Designing a minibinder for coatomer subunit zeta

An arginine stands out on one helix of coatomer subunit zeta, a positive charge among nonpolar neighbours. It belongs to a site that spreads across several helices and the edge of a beta sheet. Our target comes from Pinguiochrysidaceae, and our starting point is an 85-residue minibinder.

Target sequence: MSQGLQPTVKAILILDQEGHRIAAKFFAPHFEHNQPACQRVIDSLAGKVAPSARSESDVLMVDGAIAIYRGGSDTLFFVLGDENENEVFLAAVLDGLVDSLSSLLRGQIDRRTLLDNLALVLLTIDEICDSGLVLETDAQAIASRVLMRSPSGHLPAGEVPLSELTISQALATARQQFLKSMAQQSFN

Starting binder: DELSPEAAELIKDRFQPVLADGDDRRIEDVIIRVIDEDDDYVTIRITVIFDDGRTRTRLGQYDKNDPDNITIFVGRSQWELNLTR

This is the structural model for those sequences.
């Protein structure tokens, strides 16, 4: 066993019970600018977990990677490592993720709550892992760092929704403008 | 045309950690432009304007058959994010 290398993480993922992503970050070079590879991992995890989802941690093999995962009421949390990675290490990362989010969100880590506090979820992932290297696994330390970097604290204190406008609608508008611009260019 | 003020605020609020990526400056505004489209994917450029007037850009991409999700590239890593509530 090679003992000079720092353990690494290939990806951290949060999916709903139907396998749709809530948030995921991919670090391994295989995924760099390779959205289809990222999607294949998500689809594979969804296909292997949904029939046997549990509240306790479990292990899966996916495309030469090992995934440690843990379920909530309607959410699934995953940490991926190389197939030869230390599973105890990966489990510690997973526990740090879930337990810090639970602390920050007062035990509410269901799909709706995670999406309503997505910025805080994204900060949490970044306080755990940078480019595949784990920065912290202690849930209290993670939560403290997230709170120090969170503007005004996103814990159910601020006004959240103003309108029915969605990011998808904004992107659709931008796409229509691009296509209109391309049509005008083709006449020149 | 640019995003409505409401849409820009929603994007800043939801994706602030990705857009700022550890930068302590406050995000003043975001501009999204579609810069390319092929048969399967739409590529966007997200321009982040900080409170000191300086900017940072991020590339994003979404599958036209899965428009509720987006990829945002940060260095050599990438985020896969849900766009719905």
């Amino acid at each position: 066993m090679s003992q000079g290398l720092q353990p690494t993480v290939k990806a951290i993922l949060i999916l709903d019970q139907e396998g749709h992503r809530i948030a995921a970050k991919f670090f391994a070079p295989h995924f760099e600018h390779n959205q289809p590879a990222c999607q294949r991992v998500i689809d594979s995890l969804a296909g292997k977990v949904a029939p046997s989802a549990r509240s306790e941690s479990d292990v899966l093999m996916v495309d030469g990677a090992i995934a440690i995962y843990r379920g909530g009421s309607d959410t699934l949390f995953f940490v991926l490592g190389d197939e030869n990675e230390n599973e105890v290490f990966l489990a510690a990362v997973l526990d740090g993720l879930v337990d810090s989010l639970s602390s920050l969100l007062r035990g509410q880590i269901d799909r709706r709550t995670l999406l309503d506090n997505l910025a805080l979820v994204l900060l949490t992932i970044d306080e755990i892992c940078d480019s595949g290297l784990v920065l912290e696994t202690d849930a209290q330390a993670i939560a403290s760092r997230v709170l120090m970097r969170s503007p005004s604290g996103h814990l159910p204190a601020g006004e959240v929704p103003l309108s029915e406008l969605t990011i998808s609608q904004a992107l659709a508008t931008a796409r229509q403008q691009f296509l209109k611009s391309m049509a005008q260019q083709s006449f020149n | 045309d640019e995003l409505s003020p409401e849409a820009a605020e929603l994007i800043k609020d939801r994706f602030q950690p990705v857009l700022a990526d550890g930068d302590d400056r406050r995000i003043e505004d975001v501009i999204i432009r579609v810069i390319d489209e092929d048969d399967d994917y739409v590529t966007i450029r997200i321009t982040v304007i900080f409170d000191d007037g300086r900017t940072r850009t991020r590339l994003g991409q979404y599958d036209k058959n899965d428009p509720d999700n987006i990829t945002i590239f940060v260095g050599r890593s990438q985020w896969e994010l849900n766009l719905t509530r």

Every structure and outcome here comes from a structural model, so the effects are plausible predictions that have not been measured.

That arginine is the target's R175. At the start, the binder's fifth strand pairs with the target's sheet along I22, A24 and F26, while its helix lies against the target's L118, L122 and I167. Changes are always to the binder, and each variant is built on the baseline, the best design so far.

Can I order K64E, D68G and E80Q without worrying about losing binding?

Result: Yes, predicted binding improves greatly. The binder's loop residue K64 puts a positive charge beside the target's R175, and E64 turns that repulsion into a salt bridge. Nearby, D68 only grazes the target's S168, and G68 makes no lasting contact. On the fifth strand, Q80 trades a salt bridge with the target's R21 for a hydrogen bond and leaves C38, but keeps its backbone pairing with A24. The binder also gains hydrogen bonds to the target's Q35, L171 and S168. The charge reversal is an appealing explanation, though it is not tested alone. All three changes enter the baseline.

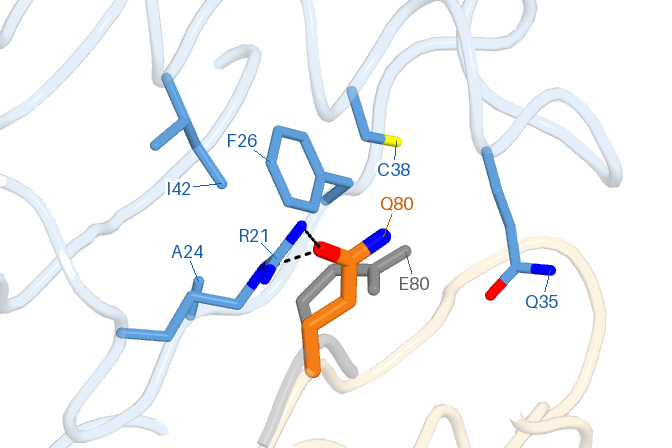
E80Q near the target's R21, A24 and F26, with the old side chain gray, the new one orange and target residues blue. These views use one predicted model apiece and draw its polar contacts as dashes; only those that persist from model to model count as bonds in the text.

If we make F15Y, P17S and Q78M, do we lose affinity?

Result: Yes, predicted affinity falls sharply, and the model cannot place the binder reliably. In the baseline helix, F15 rests on the target's L118, and P17 on A119, L122 and L123. Both changes bring hydroxyl groups to this greasy patch, which may suit it poorly. Q78M alters a strand residue that hydrogen bonds to the target's backbone at F26 and F31.

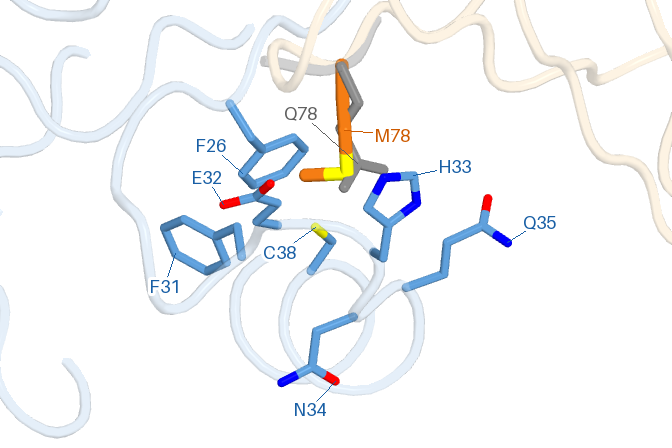
Q78M laid onto the baseline pose, near the target's F26, F31 and C38.

Is the R26Y, Q61R and Q78R variant predicted to bind the target more strongly?

Result: No, it appears to bind far more weakly, with no dependable docked structure. The binder's loop residue R26 has no stable contact to lose. On the strands, however, Q61 hydrogen bonds to the target's Q35, and Q78 to F26 and F31. Longer, charged arginines may not fit where these glutamines sit.

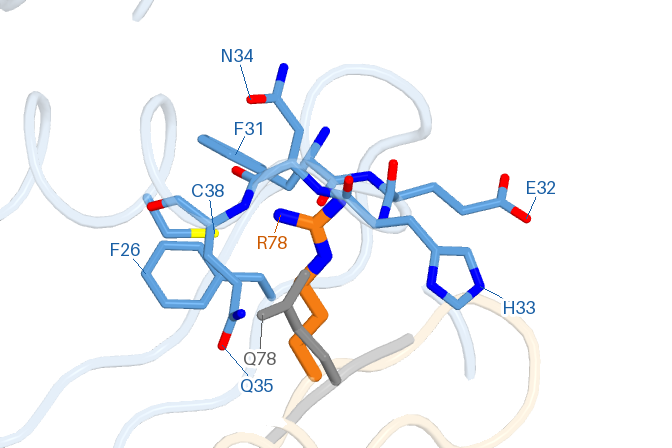
Q78R laid onto the baseline pose, beside the target's F26, F31 and Q35.

Does binding rise after I11W and R14F?

Result: No, computed binding falls steeply. In the binder's helix, W11 still touches the target's I167. F14 keeps the target's L118 and adds L162, but gives up the salt bridge to E164. The binder's D1, L3 and L10 also lose packing, suggesting that the aromatic rings disturb how this end of the binder sits.

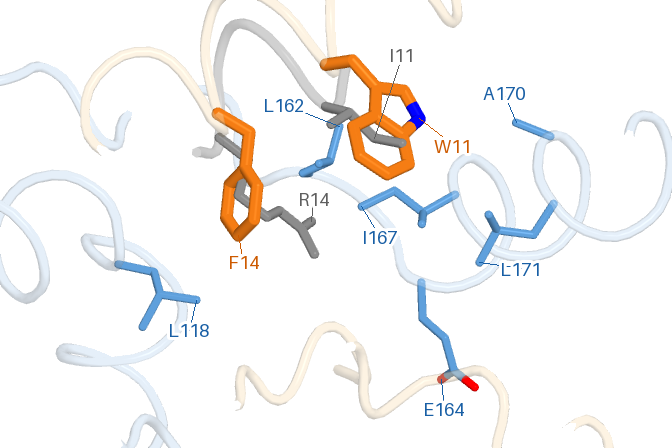
I11W and R14F among the target's L118, L162, E164 and I167.

Do R26E and T84S cost us anything in binding to the target?

Result: Yes, some predicted binding is lost. The binder's position 26 stays clear of the target, and position 84 in the tail only brushes R111 and L115, plus E164 once it is serine. The binder's R85 loses its salt bridge to the target's D116, but the changed residues' own contacts do not explain the drop.

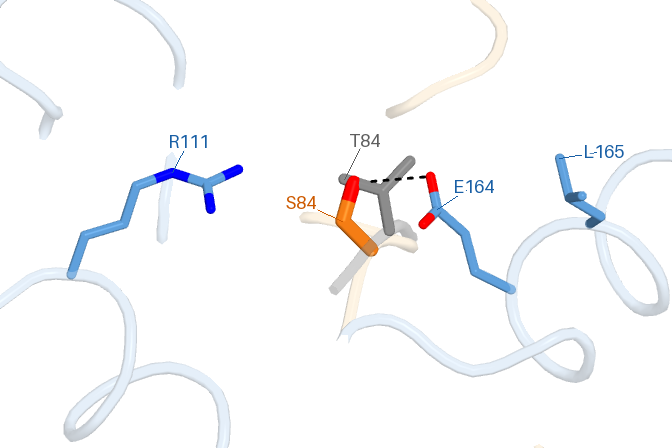
T84S near the target's R111, E164 and L165.

Can I order I11K, Y62S and R85L and expect to keep binding?

Result: No, predicted binding drops a long way, and the binder's placement becomes uncertain. Its helix residue I11 and strand residue Y62 cover the target's I167 and L171. A charged lysine and a small serine are probably poor replacements on that nonpolar surface. Leucine at the binder's last position also cannot form R85's salt bridge with the target's D116.

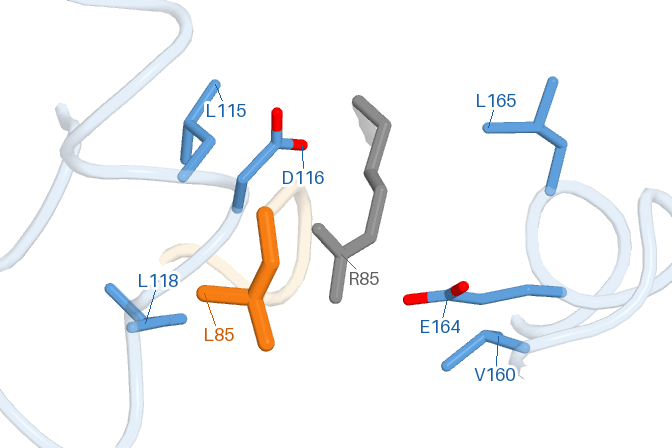
R85L laid onto the baseline pose, near the target's L115, D116 and E164.

If we make G22N, E37L and R85E, does affinity suffer?

Result: Yes, modelled affinity falls heavily, and no convincing complex emerges. The binder's loop residue G22 only skims the target's R149. E37L removes the first strand's salt bridge to the target's R175, while R85E puts a negative charge where arginine lay by the acidic D116 and E164. Repulsion there is plausible, but the effects cannot be separated.

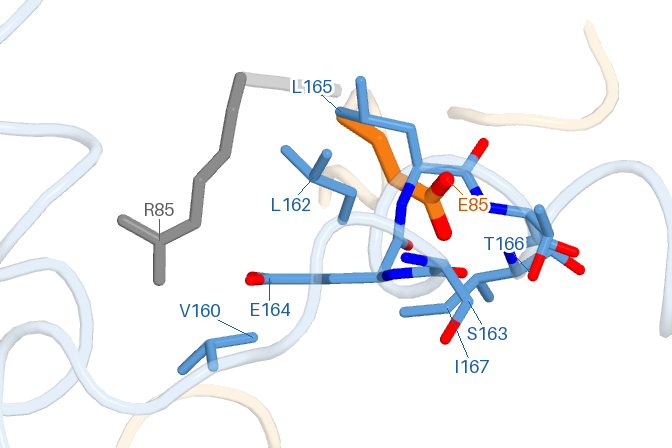
R85E laid onto the baseline pose, near the target's L162, E164 and I167.

Is the P17S and Y41P variant expected to bind more strongly?

Result: No, it is predicted to bind much more weakly, without a trustworthy pose. Serine again replaces the proline ring that sits on the target's A119, L122 and L123. Y41P removes an aromatic side chain from the target's Q35 and may stiffen the binder's loop. Both variants with P17S fare badly, which casts suspicion on it without isolating it.

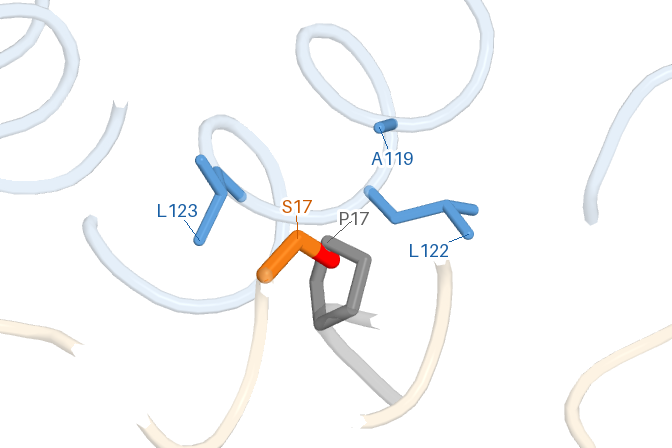
P17S laid onto the baseline pose, against the target's A119, L122 and L123.

Does binding go up after D1Y and I11G?

Result: No, predicted binding goes far down, and the model settles on no clear arrangement. The binder's D1 normally touches the target's F178 and hydrogen bonds to Q177 through its backbone. I11G removes the side chain lying on the target's I167, and glycine may also loosen the binder's helix.

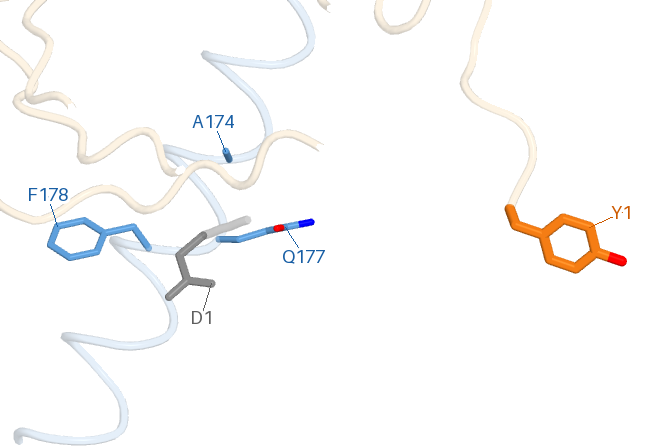
D1Y laid onto the baseline pose, near the target's A174, Q177 and F178.

Is there a binding cost to E2L and I35W?

Result: Yes, the predicted cost is large. The binder's E2, near the chain's start, and I35, on the first strand, are marginal contacts, and neither replacement engages the target steadily. The binder's Q80 gains a hydrogen bond to the target's Q35, but D1, L3 and I11 lose their packing on F178, A170 and I167. The harm therefore seems indirect.

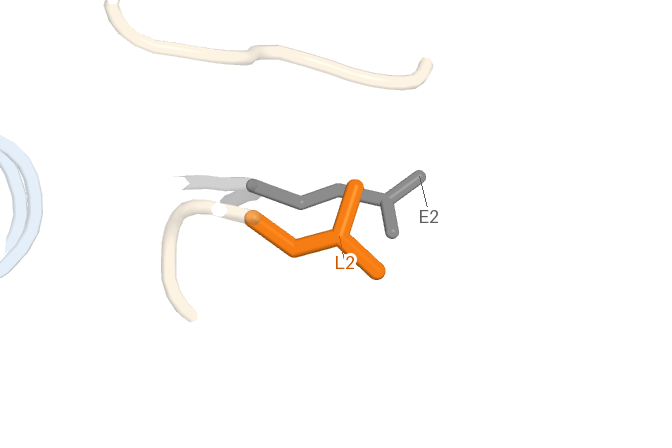
E2L, with no target residue close enough to be drawn.

Can I order Q61G and N82H without putting binding at risk?

Result: No, binding likely drops severely, and the predicted pose is unreliable. Glycine removes the binder's hydrogen bond from Q61 to the target's Q35. N82, on the fifth strand, hydrogen bonds to the target's backbone at R21 and I22 and nestles against L115. A histidine ring may be unable to match that geometry.

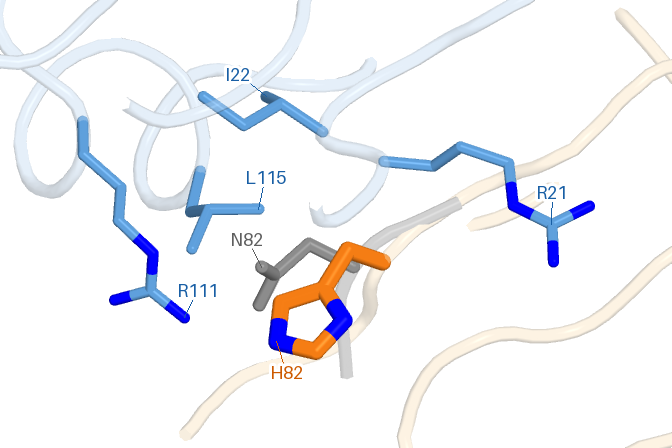
N82H beside the target's R21, I22, R111 and L115.

If we make V34N, E64I and P67N, do we give up affinity?

Result: Yes, computed affinity falls dramatically, with no well-defined pose. The binder's strand residue V34 lies against the target's A174, R175 and F178, a largely nonpolar bed that probably disfavors asparagine. E64I removes a salt bridge to R175, and P67N may relax the loop whose backbone hydrogen bonds to the target's S168.

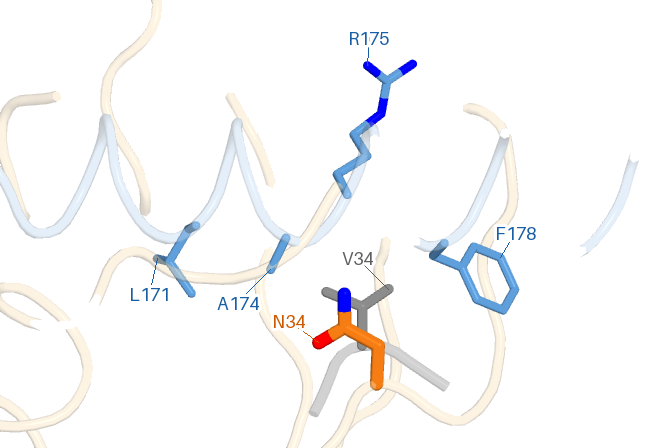
V34N laid onto the baseline pose, among the target's L171, A174, R175 and F178.

Is the R26K and E64H variant predicted to be a stronger binder?

Result: No, it appears comparable. The binder's K26 stays off the target, while H64 replaces the salt bridge to the target's R175 with a hydrogen bond and packing. The binder's E37 picks up the target's F178 and L179, and some other contacts fade, including R85's salt bridge. A polar partner for R175 may be enough at position 64, even without a negative charge. The baseline stays as it is.

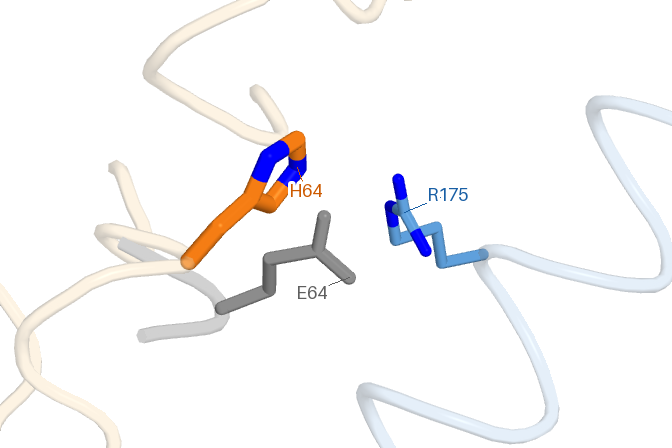
E64H next to the target's R175.

Does binding rise after D1G and E37F?

Result: No, it falls markedly in the prediction. The binder's F37 spreads over the target's R175, F178 and L179 but cannot form a salt bridge. G1 loses the hydrogen bond to the target's Q177 and only grazes F178, and the binder's P67 loses its bond to S168. The new packing may be outweighed by losses elsewhere.

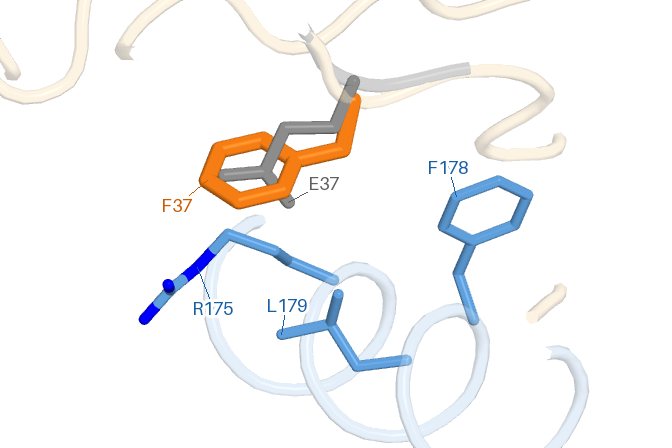
E37F against the target's R175, F178 and L179.

Do G22M and I44E cost us any binding?

Result: Yes, a great deal of predicted binding is lost, and the docking is uncertain. G22M adds bulk to a binder loop near the target's R149. I44, on the second strand, rests on the target's L171, so glutamate there probably buries a charge against a nonpolar partner.

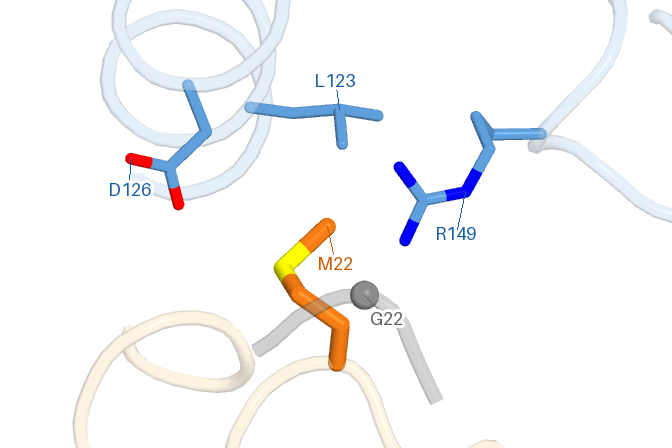
G22M near the target's L123, D126 and R149.

Can I order R14L, E37D and Q78V without worrying about weaker binding?

Result: No, predicted binding drops sharply, and the binder shifts on the target. Its L14 touches the target's L118 and A119 but loses the salt bridge to E164. D37 keeps the salt bridge to the target's R175 without glutamate's packing. V78 preserves the strand pairing but exchanges the hydrogen bond to the target's F31 for nonpolar contact. The binder's D1 and L3 lose packing, as they did when R14 was replaced before.

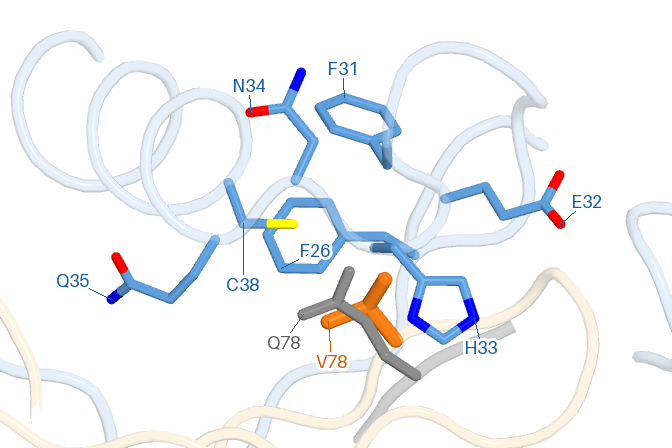
Q78V beside the target's F26, F31 and C38.

If we make A7G, R26H and W79R, do we lose affinity?

Result: Yes, expected affinity plunges, and the model finds no secure placement. The binder's A7 and R26 have little or no contact, although glycine could weaken the helix. W79, on the fifth strand, lies across the target's K25, L122, I125 and D126. Replacing that broad ring with a flexible, charged arginine is the likeliest cause.

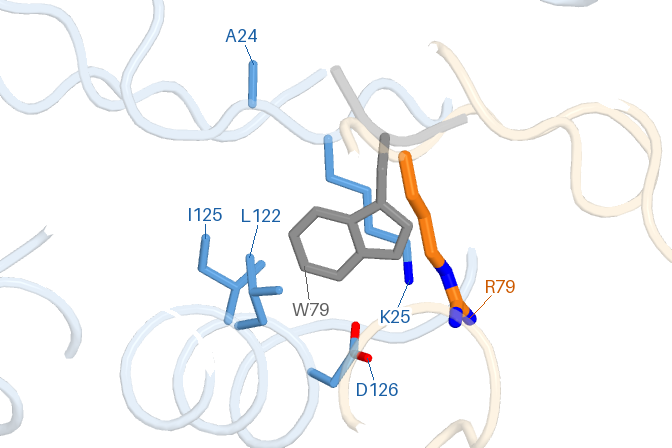
W79R laid onto the baseline pose, among the target's K25, L122, I125 and D126.

Is the E37V and R85Y variant predicted to bind the target more strongly?

Result: Yes, it appears to bind more strongly, although both positions give up salt bridges. The binder's V37 rests on the target's R175, F178 and L179, while E64 still pairs with R175's charge. Y85 leaves the target's D116 and E164 to lie against R112 and L115. Valine suits a strand, and tyrosine offers a flat surface to both arginine and leucine. Leucine and phenylalanine at 37 appeared in much poorer variants, so nonpolar character is no guarantee, and Y85 could account for the gain. Both changes are kept.

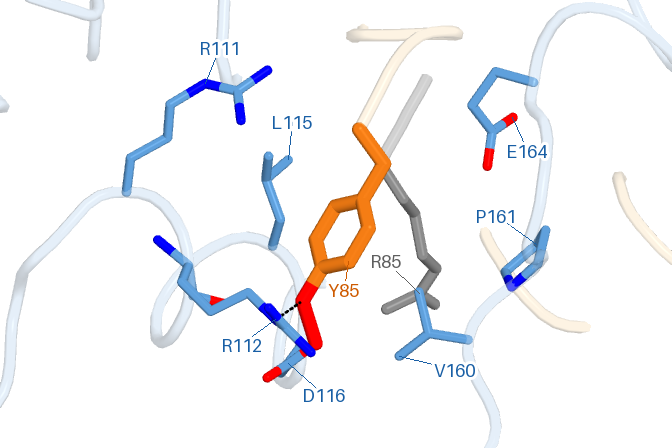
R85Y near the target's R112, L115, D116 and E164.

This is the best design overall. It carries E37V, K64E, D68G, E80Q and R85Y, has a confidently modelled interface, and is predicted to bind far better than the start.

Final binder: DELSPEAAELIKDRFQPVLADGDDRRIEDVIIRVIDVDDDYVTIRITVIFDDGRTRTRLGQYDENDPGNITIFVGRSQWQLNLTY

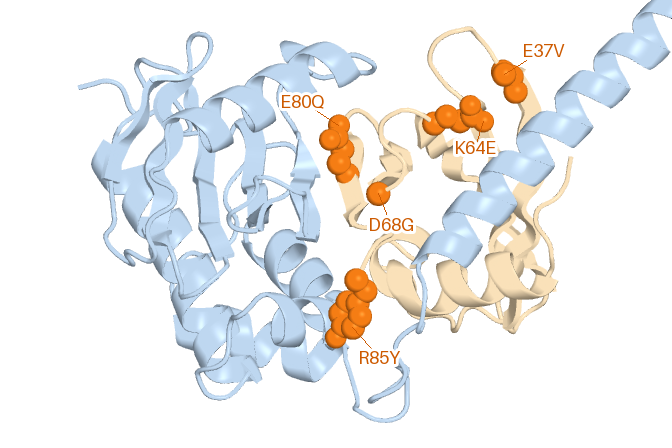
The final complex, with the target pale blue, the binder pale orange and the side chains that differ from the start as orange spheres.

So what does this target want? The predictions favor a binder strand paired with its sheet edge, with glutamines at 78 and 80, a broad ring at 79 and a compact hydrogen bonder at 82. They favor nonpolar cover from the binder's I11, I44 and Y62 on the target's I167 and L171, from F15 and P17 on the L118 to L123 patch, and from V34 near F178.

Around the target's R175, the model prefers glutamate or perhaps histidine at binder position 64, with valine at 37. The best design also keeps R14 by the target's E164 and Q61 by Q35, and adds tyrosine at 85 against R112 and L115. Since changes always come in groups, these preferences are inferences. The predictions argue against a positive charge facing R175, charged or tiny side chains on the nonpolar patches, and changes that pull the binder's first residues off the target.